Scientist: Our target is a quercetin dioxygenase-like cupin family protein, or possibly one domain of it. The site is a surface of proline-rich loops beside strands that carry several charged residues.

The target sequence is: MQRRSFLSLAAGALSAAAVDPLSAATSQATLHPVLSGMDRSGEAHNLGITTITFKVATQDSNGGLFVIEHATRQKGGPPRHIHPYQDEWFYVMEGEFLFEIGDDRLTLGHGDSILAPRNRPHAWAFVGSTGGKMLISYTPAGKMEAFFRDVSRGNAMPPQDAALFRKYDLELVGPPLSV

The starting design, a 67-residue minibinder, is: KKTNKERDKLFIKNLPKLHKQFLKEYREKHPDDKEIMSEAVEESPSKLPPEANQEYWKYTSEMVDKM

In silico complex, binder last:
């Protein structure tokens, strides 16, 4: 199993000073897996009913992709919103999640996935009983990483604040799903 | 039964009023909560403490459904 040999992150590598310059150069060429349960930077971002970990940071993909994993512990989800500049893809890893995308509502479970295209109003809510896990990707990343870093400082799901959403190129358009 | 478009329009139109009404009701239930009594909370939903924010999420969806 090669997973442990990739635990060191290039981000901690090398300045000119206390580190081997040759090691820093070769570290940037080395694969940097994000292991199960881990955040790309070793963090956890608390949003109250859920904790998110970043799997692909904006910098890793030169802005092309941002990926998070939710570990949900209570029912609920974000208010209905629009991404003018990102498609949002959902992959349900564990538990059951209710989605509303445009006028369509559906519940998805283990192994199911769905795309919320840009400019389409959407929301999700965890509706299971024993916790849930879901991957979400944003293509391109836009300001989504910064949004989640800002919101997680409050240890709660995104406030229902239209100006906050607009700051990160989002549109708040409707209430959360009722669950 | 409202369409999704009608529901969302009502939410956006009423959000400032929903914030004020929620805050009034929440304060009545939590008279000793000093954090919820601040002026900052009146100015922005982003200043709600985590527990209040979670209740406000539930409140807005319920109240819009009743409109």
């Amino acid at each position: 199993m090669q997973r442990r040999s990739f635990l060191s992150l290039a981000a901690g590598a090398l300045s000119a000073a206390a580190v081997d310059p040759l090691s820093a150069a070769t570290s940037q060429a080395t694969l940097h897996p994000v292991l199960s349960g881990m955040d790309r930077s070793g963090e956890a971002h608390n949003l109250g009913i859920t904790t998110i970990t970043f799997k692909v940071a904006t910098q890793d993909s030169n802005g092309g992709l941002f990926v998070i994993e939710h570990a949900t512990r209570q029912k609920g989800g974000p208010p209905r919103h629009i991404h003018p500049y990102q498609d949002e893809w959902f992959y349900v890893m564990e538990g059951e999640f209710l989605f509303e995308i445009g006028d369509d509502r559906l519940t998805l479970g283990h192994g199911d996935s769905i795309l919320a295209p840009r400019n389409r109003p959407h929301a999700w809510a965890f509706v299971g009983s024993t916790g849930g896990k879901m991957l979400i990707s944003y293509t391109p990343a836009g300001k989504m990483e910064a949004f989640f870093r800002d919101v997680s400082r409050g240890n709660a799901m995104p406030p229902q604040d239209a100006a906050l959403f607009r700051k990160y190129d989002l549109e708040l358009v409707g209430p959360p799903l009722s669950v | 039964k409202k369409t999704n478009k009608e529901r969302d329009k009502l939410f956006i139109k009423n959000l400032p009023k929903l914030h004020k009404q929620f805050l009034k009701e929440y304060r009545e239930k939590h008279p000793d909560d000093k954090e919820i009594m601040s002026e900052a909370v009146e100015e922005s939903p982003s200043k709600l403490p985590p527990e209040a924010n979670q209740e406000y999420w539930k409140y807005t969806s319920e109240m819009v459904d009743k409109m």

Colleague: Every structure here is computed, and every binding outcome is inferred from those models rather than measured.

Scientist: The first round changes the binder's third helix. Is T60->Y an upgrade?

Colleague: No, it is predicted to be a large downgrade. Binder T60 hydrogen-bonds to target Q160 and rests against it. With tyrosine, the binder cannot be placed reliably, perhaps because the ring is too bulky there. The starting design remains the running best.

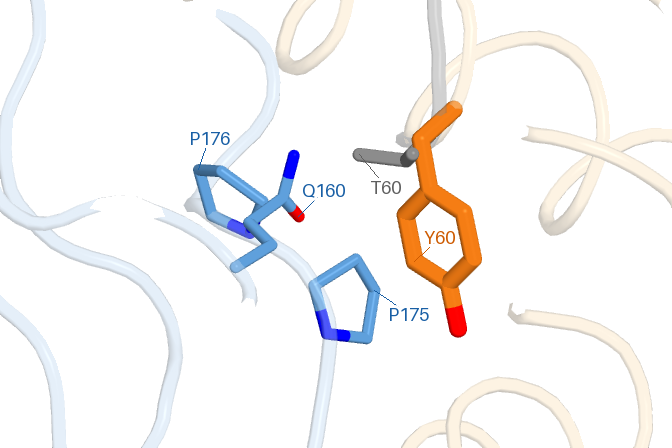
T60->Y overlaid on the earlier pose near target Q160, P175 and P176, with the old side chain gray, the new one orange and target residues blue. Here and below, any dashes link polar atoms that lie close in one sampled model; only those that persist from model to model count as bonds in the text.

Scientist: Classify N4->Y with P50->A by predicted affinity: enhancing, reducing or neutral.

Colleague: Strongly enhancing, as modelled. In the binder's first helix, N4 hydrogen-bonds to target D103, whereas Y4 lies against target E100 and D103 and hydrogen-bonds to R105. Binder A50 touches target N155 as the proline did, and binder D8 gains a salt bridge to target R80. Tyrosine's longer reach may help, but neither change can be credited alone. Both enter the running best.

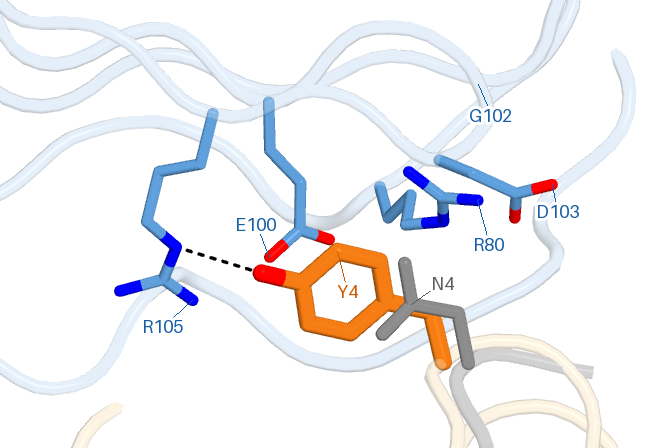
N4->Y with target R80, E100, G102, D103 and R105.

Scientist: State how N53->L with W57->V alters the interaction.

Colleague: The predicted interaction is greatly diminished. Binder N53 and W57 hydrogen-bond to the target backbone at M157 and G77, respectively. Neither new side chain can do that, and valine covers far less surface than tryptophan. Either loss could explain why no dependable pose emerges, and both changes are dropped.

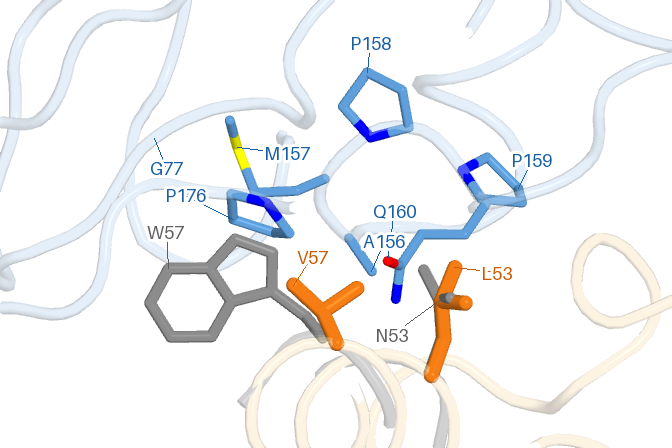
W57->V and N53->L overlaid on the earlier pose, with target G77, A156 to Q160 and P176.

Scientist: Is T60->N expected to bind worse than the running best?

Colleague: Yes, it is predicted to be worse. Asparagine keeps both the hydrogen bond and the packing with target Q160, so the contacts do not explain the loss. Threonine's branched shape may simply fit better, and it stays.

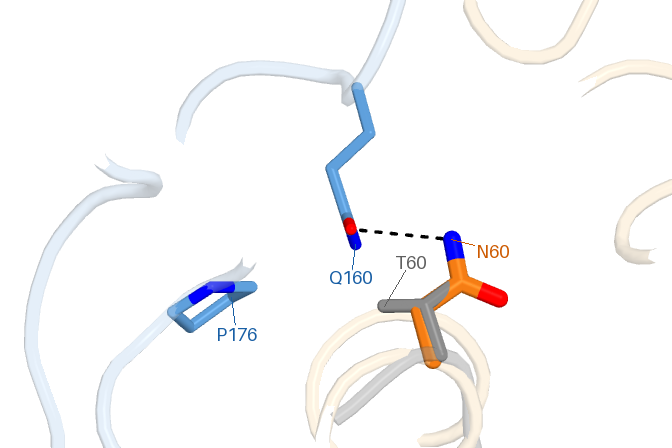
T60->N with target Q160 and P176.

Scientist: Does I12->R lose predicted affinity?

Colleague: Yes, a great deal is lost in the model. Binder I12 sits against target V173. Arginine keeps that contact and adds a salt bridge to target E171, but binder Y4 loses its contacts with target E100 and R105. A compact hydrophobic side chain may seat this helix better, so a new charge pair is no guarantee of a gain. I12 stays.

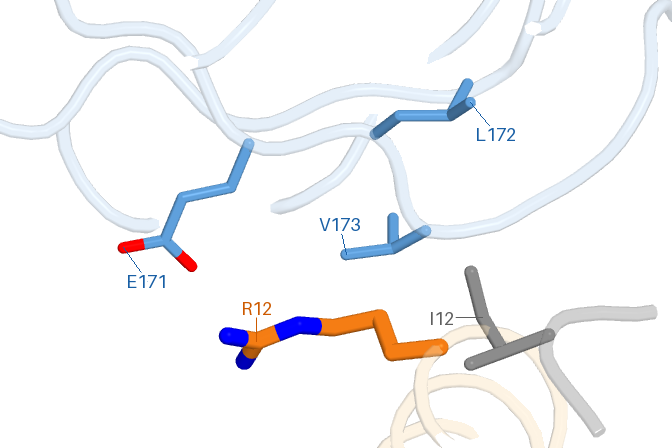
I12->R with target E171, L172 and V173.

Scientist: Any computed binding penalty from F11->T with L15->H?

Colleague: Yes, a heavy predicted penalty. Binder F11 spreads over target Q160 and the stretch from L172 to P175, while binder L15 touches Q160. The variant has no trustworthy placement. Making both side chains more polar probably spoils a hydrophobic face, though their shares cannot be separated. Neither change is kept.

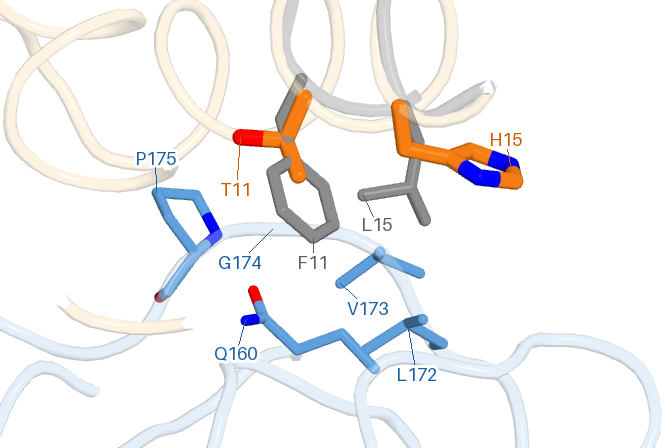
F11->T and L15->H overlaid on the earlier pose, with target Q160 and L172 to P175.

Scientist: Is S46->F with N53->L an upgrade?

Colleague: No, the prediction is a steep downgrade. In the binder's loop, S46 hydrogen-bonds to target D161 and touches P159. Phenylalanine keeps P159 and reaches D150 and L164, but forfeits the bond. Binder L53 likewise trades a hydrogen bond to the target's M157 backbone for contact with P159. The extra packing seems a poor substitute for those polar links, and the pair is discarded.

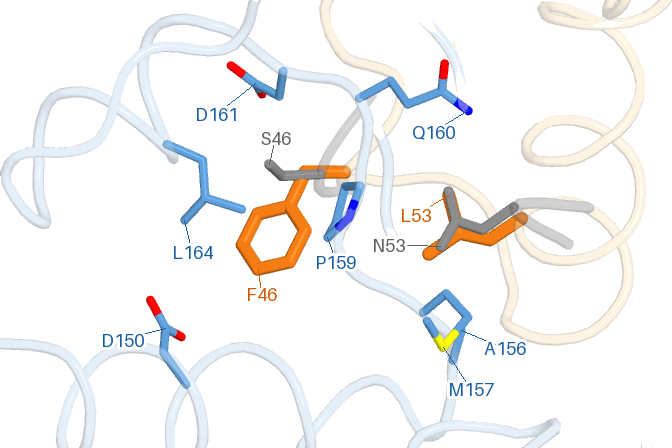
S46->F and N53->L with target D150, A156, M157, P159, Q160, D161 and L164.

Scientist: How would you classify W57->Y for predicted affinity?

Colleague: Strongly affinity-enhancing, by the computation. In the running best, W57 touches target G76 and P176 and hydrogen-bonds to the G77 backbone. Y57 nestles among target P78, P79, M157, P158, Q160 and P176, and hydrogen-bonds to the P158 backbone. Binder V64 also gains contact with target P175.

Aromatic rings pack well against prolines, and the smaller ring may settle here more easily. Tryptophan has very similar contacts in the starting design, though, so they are only a partial explanation. Y57 joins Y4 and A50 in the running best.

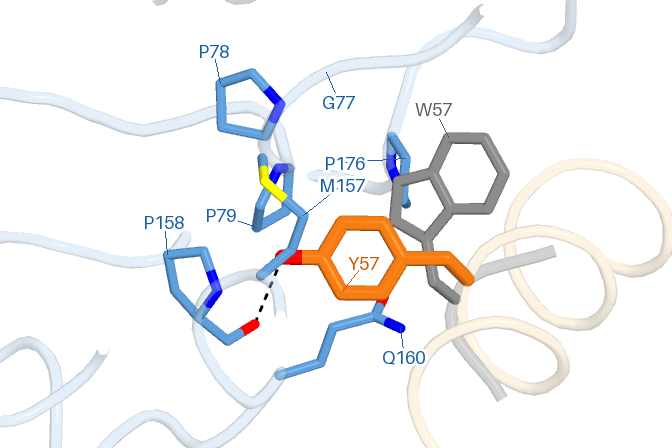
W57->Y with target G77, P78, P79, M157, P158, Q160 and P176.

Scientist: How does V64->I alter the interaction?

Colleague: It leaves the modelled interaction about the same. Both side chains lean on target P175, and the extra carbon seems to add little. V64 stays.

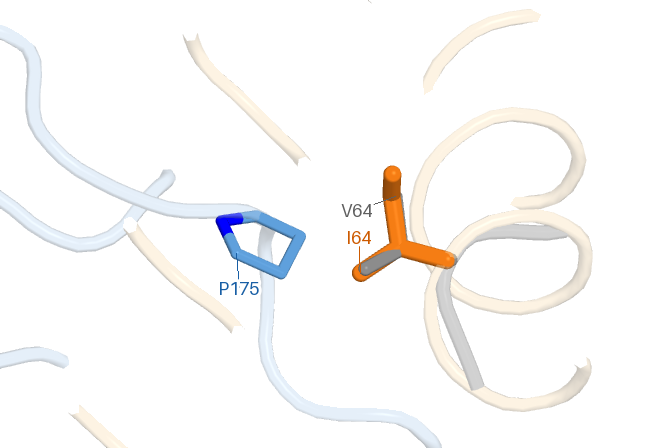
V64->I with target P175.

Scientist: Is the reversion Y4->N predicted to bind worse than the running best?

Colleague: No, the predictions are comparable. Asparagine gives up tyrosine's contacts with target E100 and R105, but hydrogen-bonds to D103 and the G102 backbone, which may compensate. Y4 is retained, although it appears dispensable in this design despite being part of an earlier gain.

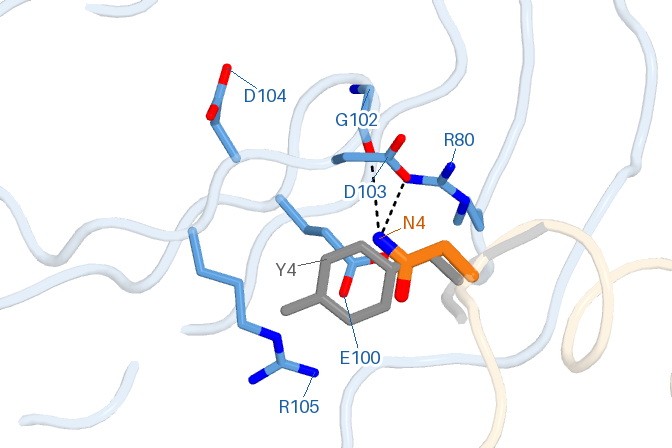
Y4->N with target R80, E100 and G102 to R105.

Scientist: Does L15->H with A50->G lose modelled affinity?

Colleague: Yes, predicted affinity falls sharply. Binder L15 only grazes target Q160 and L172, and binder A50 only brushes target G154 to A156. Those contacts explain little, and the variant's pose is too uncertain to read. Glycine may loosen its helix, or histidine may disturb the binder's own packing. Neither is carried forward.

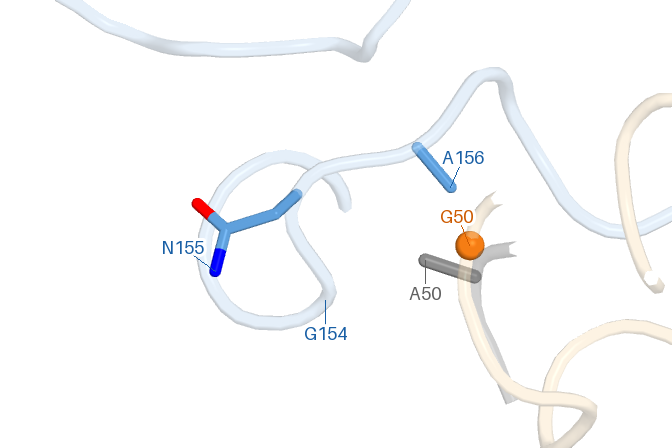
A50->G overlaid on the earlier pose, with target G154, N155 and A156.

Scientist: Any expected binding penalty from K1->M with Y4->N?

Colleague: None is predicted, and no bonus either. Binder position 1 makes no lasting target contact as either residue. N4 again replaces tyrosine's contacts with hydrogen bonds to target G102 and D103, and here also touches R80. The running best is unchanged.

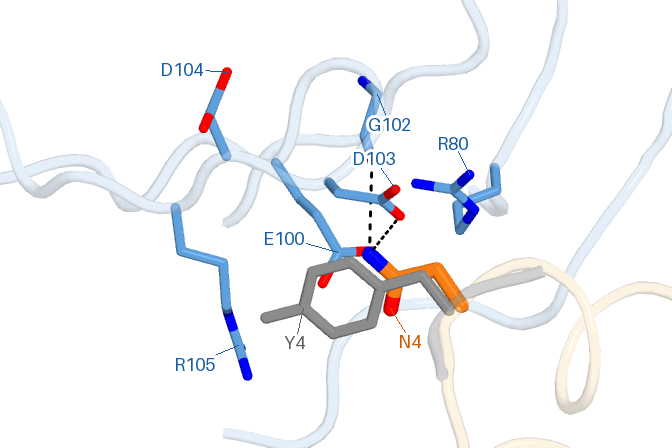
Y4->N with target R80, E100 and G102 to R105.

Scientist: Is D8->S an upgrade?

Colleague: No, it is a predicted downgrade. Binder D8 forms a salt bridge with target R80 and lies against V173 and G174. Serine still touches V173 and hydrogen-bonds to its backbone, but has no charge to offer R80. That is the likely cost, and D8 stays.

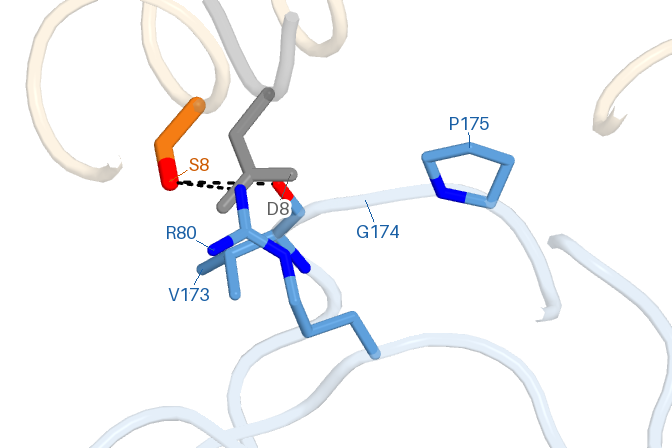
D8->S with target R80, V173, G174 and P175.

Scientist: Classify the predicted effect of D8->I with F11->M on affinity.

Colleague: Severely affinity-reducing in the model. Binder I8 touches target P121 and V173, but the salt bridge to R80 is gone. Binder M11 keeps phenylalanine's contacts with target G174 and P175 while exchanging L172 for R80. The missing charge and the missing ring may both matter. Neither change survives.

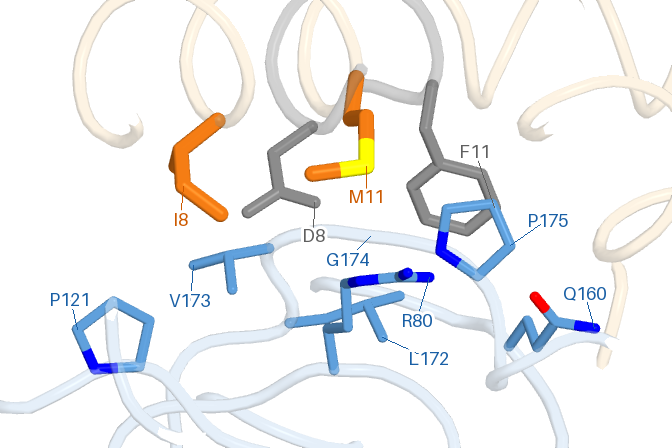
F11->M and D8->I with target R80, P121, Q160 and L172 to P175.

Scientist: State what R7->Q does to the interaction.

Colleague: The computed interaction is diminished. Binder R7 forms a salt bridge with target E100 and rests on P175, although it lies near the positive charges of R80 and R105. Glutamine makes no consistent target contact. Arginine's attractions apparently outweigh the repulsion, so it stays.

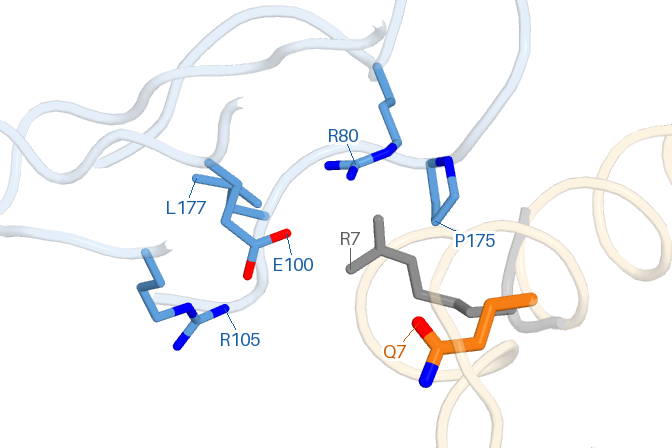
R7->Q with target R80, E100, R105, P175 and L177.

Scientist: Is L15->Y modelled as a worse binder than the running best?

Colleague: Yes, it is predicted to be far worse. Tyrosine presses against target Q160 and L172, which leucine only skims. Meanwhile, binder Y4 loses target E100 and R105, and binder R7 loses target P175. The larger ring may shift the first helix at the expense of its other contacts. L15 remains.

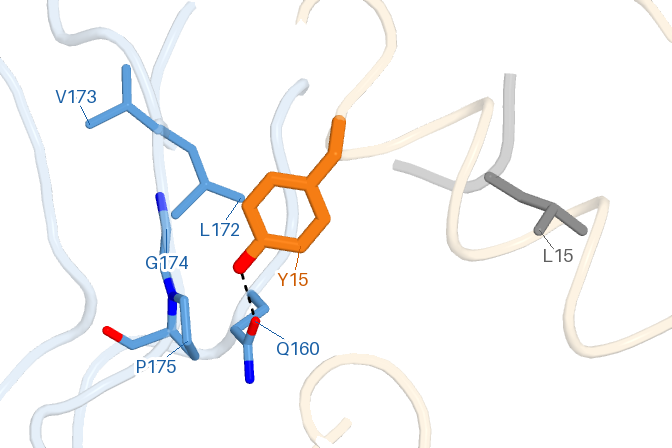
L15->Y with the old binder overlaid on the new pose, beside target Q160 and L172 to P175.

Scientist: Does R7->A with S61->F lose computed affinity?

Colleague: Yes, the predicted loss is large. Alanine removes the salt bridge to target E100 and scarcely reaches P175. Binder S61 touches target P176 and S178, while phenylalanine keeps only S178. The R7->Q round suggests that losing arginine contributes, but the ring's share is unknown. Both changes are dropped.

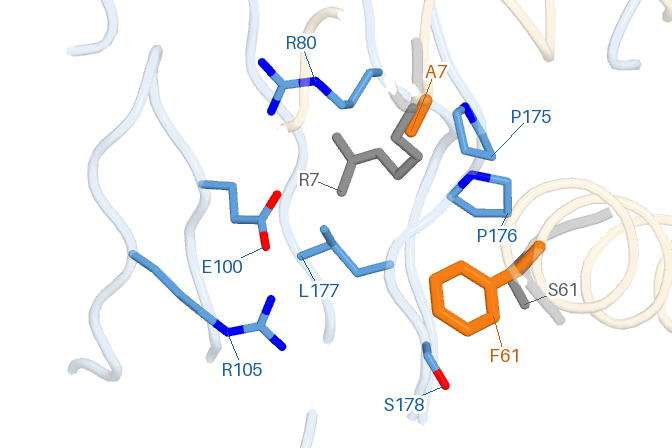
S61->F and R7->A with target R80, E100, R105 and P175 to S178.

Scientist: Which design is best overall?

Colleague: The one carrying N4->Y, P50->A and W57->Y. It is predicted to bind far better than the start, and its interface is modelled with confidence.

Its sequence is: KKTYKERDKLFIKNLPKLHKQFLKEYREKHPDDKEIMSEAVEESPSKLPAEANQEYYKYTSEMVDKM

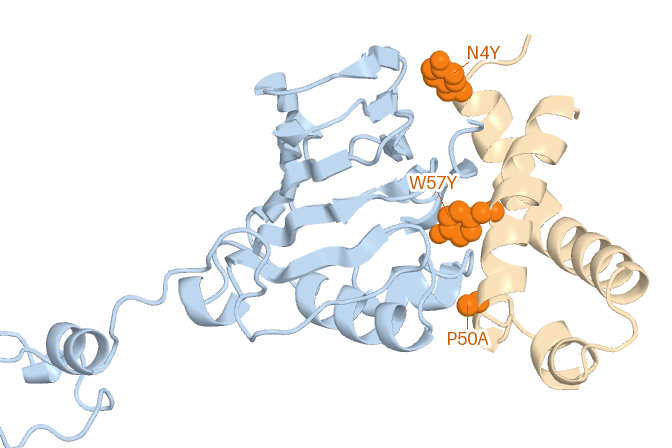
The final complex, with the target pale blue, the binder pale orange and the side chains that differ from the start as orange spheres.

Scientist: What does this target want from a binder?

Colleague: The predictions favor tyrosine at binder position 57, where it meets the target's prolines and hydrogen-bonds to the backbone. Along the binder's first helix, they favor R7 and D8 opposite target E100 and R80, with hydrophobic F11 and I12 against the target strand from L172 to P175. At binder position 15, leucine fares better than the bulkier tyrosine.

Facing the target loop from A156 to D161, they favor small hydrogen-bonding side chains: binder T60, S46 and N53. The evidence for S46, N53 and F11 comes only from paired changes, as does that for A50. Binder position 4 accepts tyrosine or asparagine, and position 64 accepts valine or isoleucine.

The predictions argue against removing either charge pair, putting arginine at binder position 12, adding large rings at 15 or 60, or trading the hydrogen bonds to that target loop for hydrophobic bulk.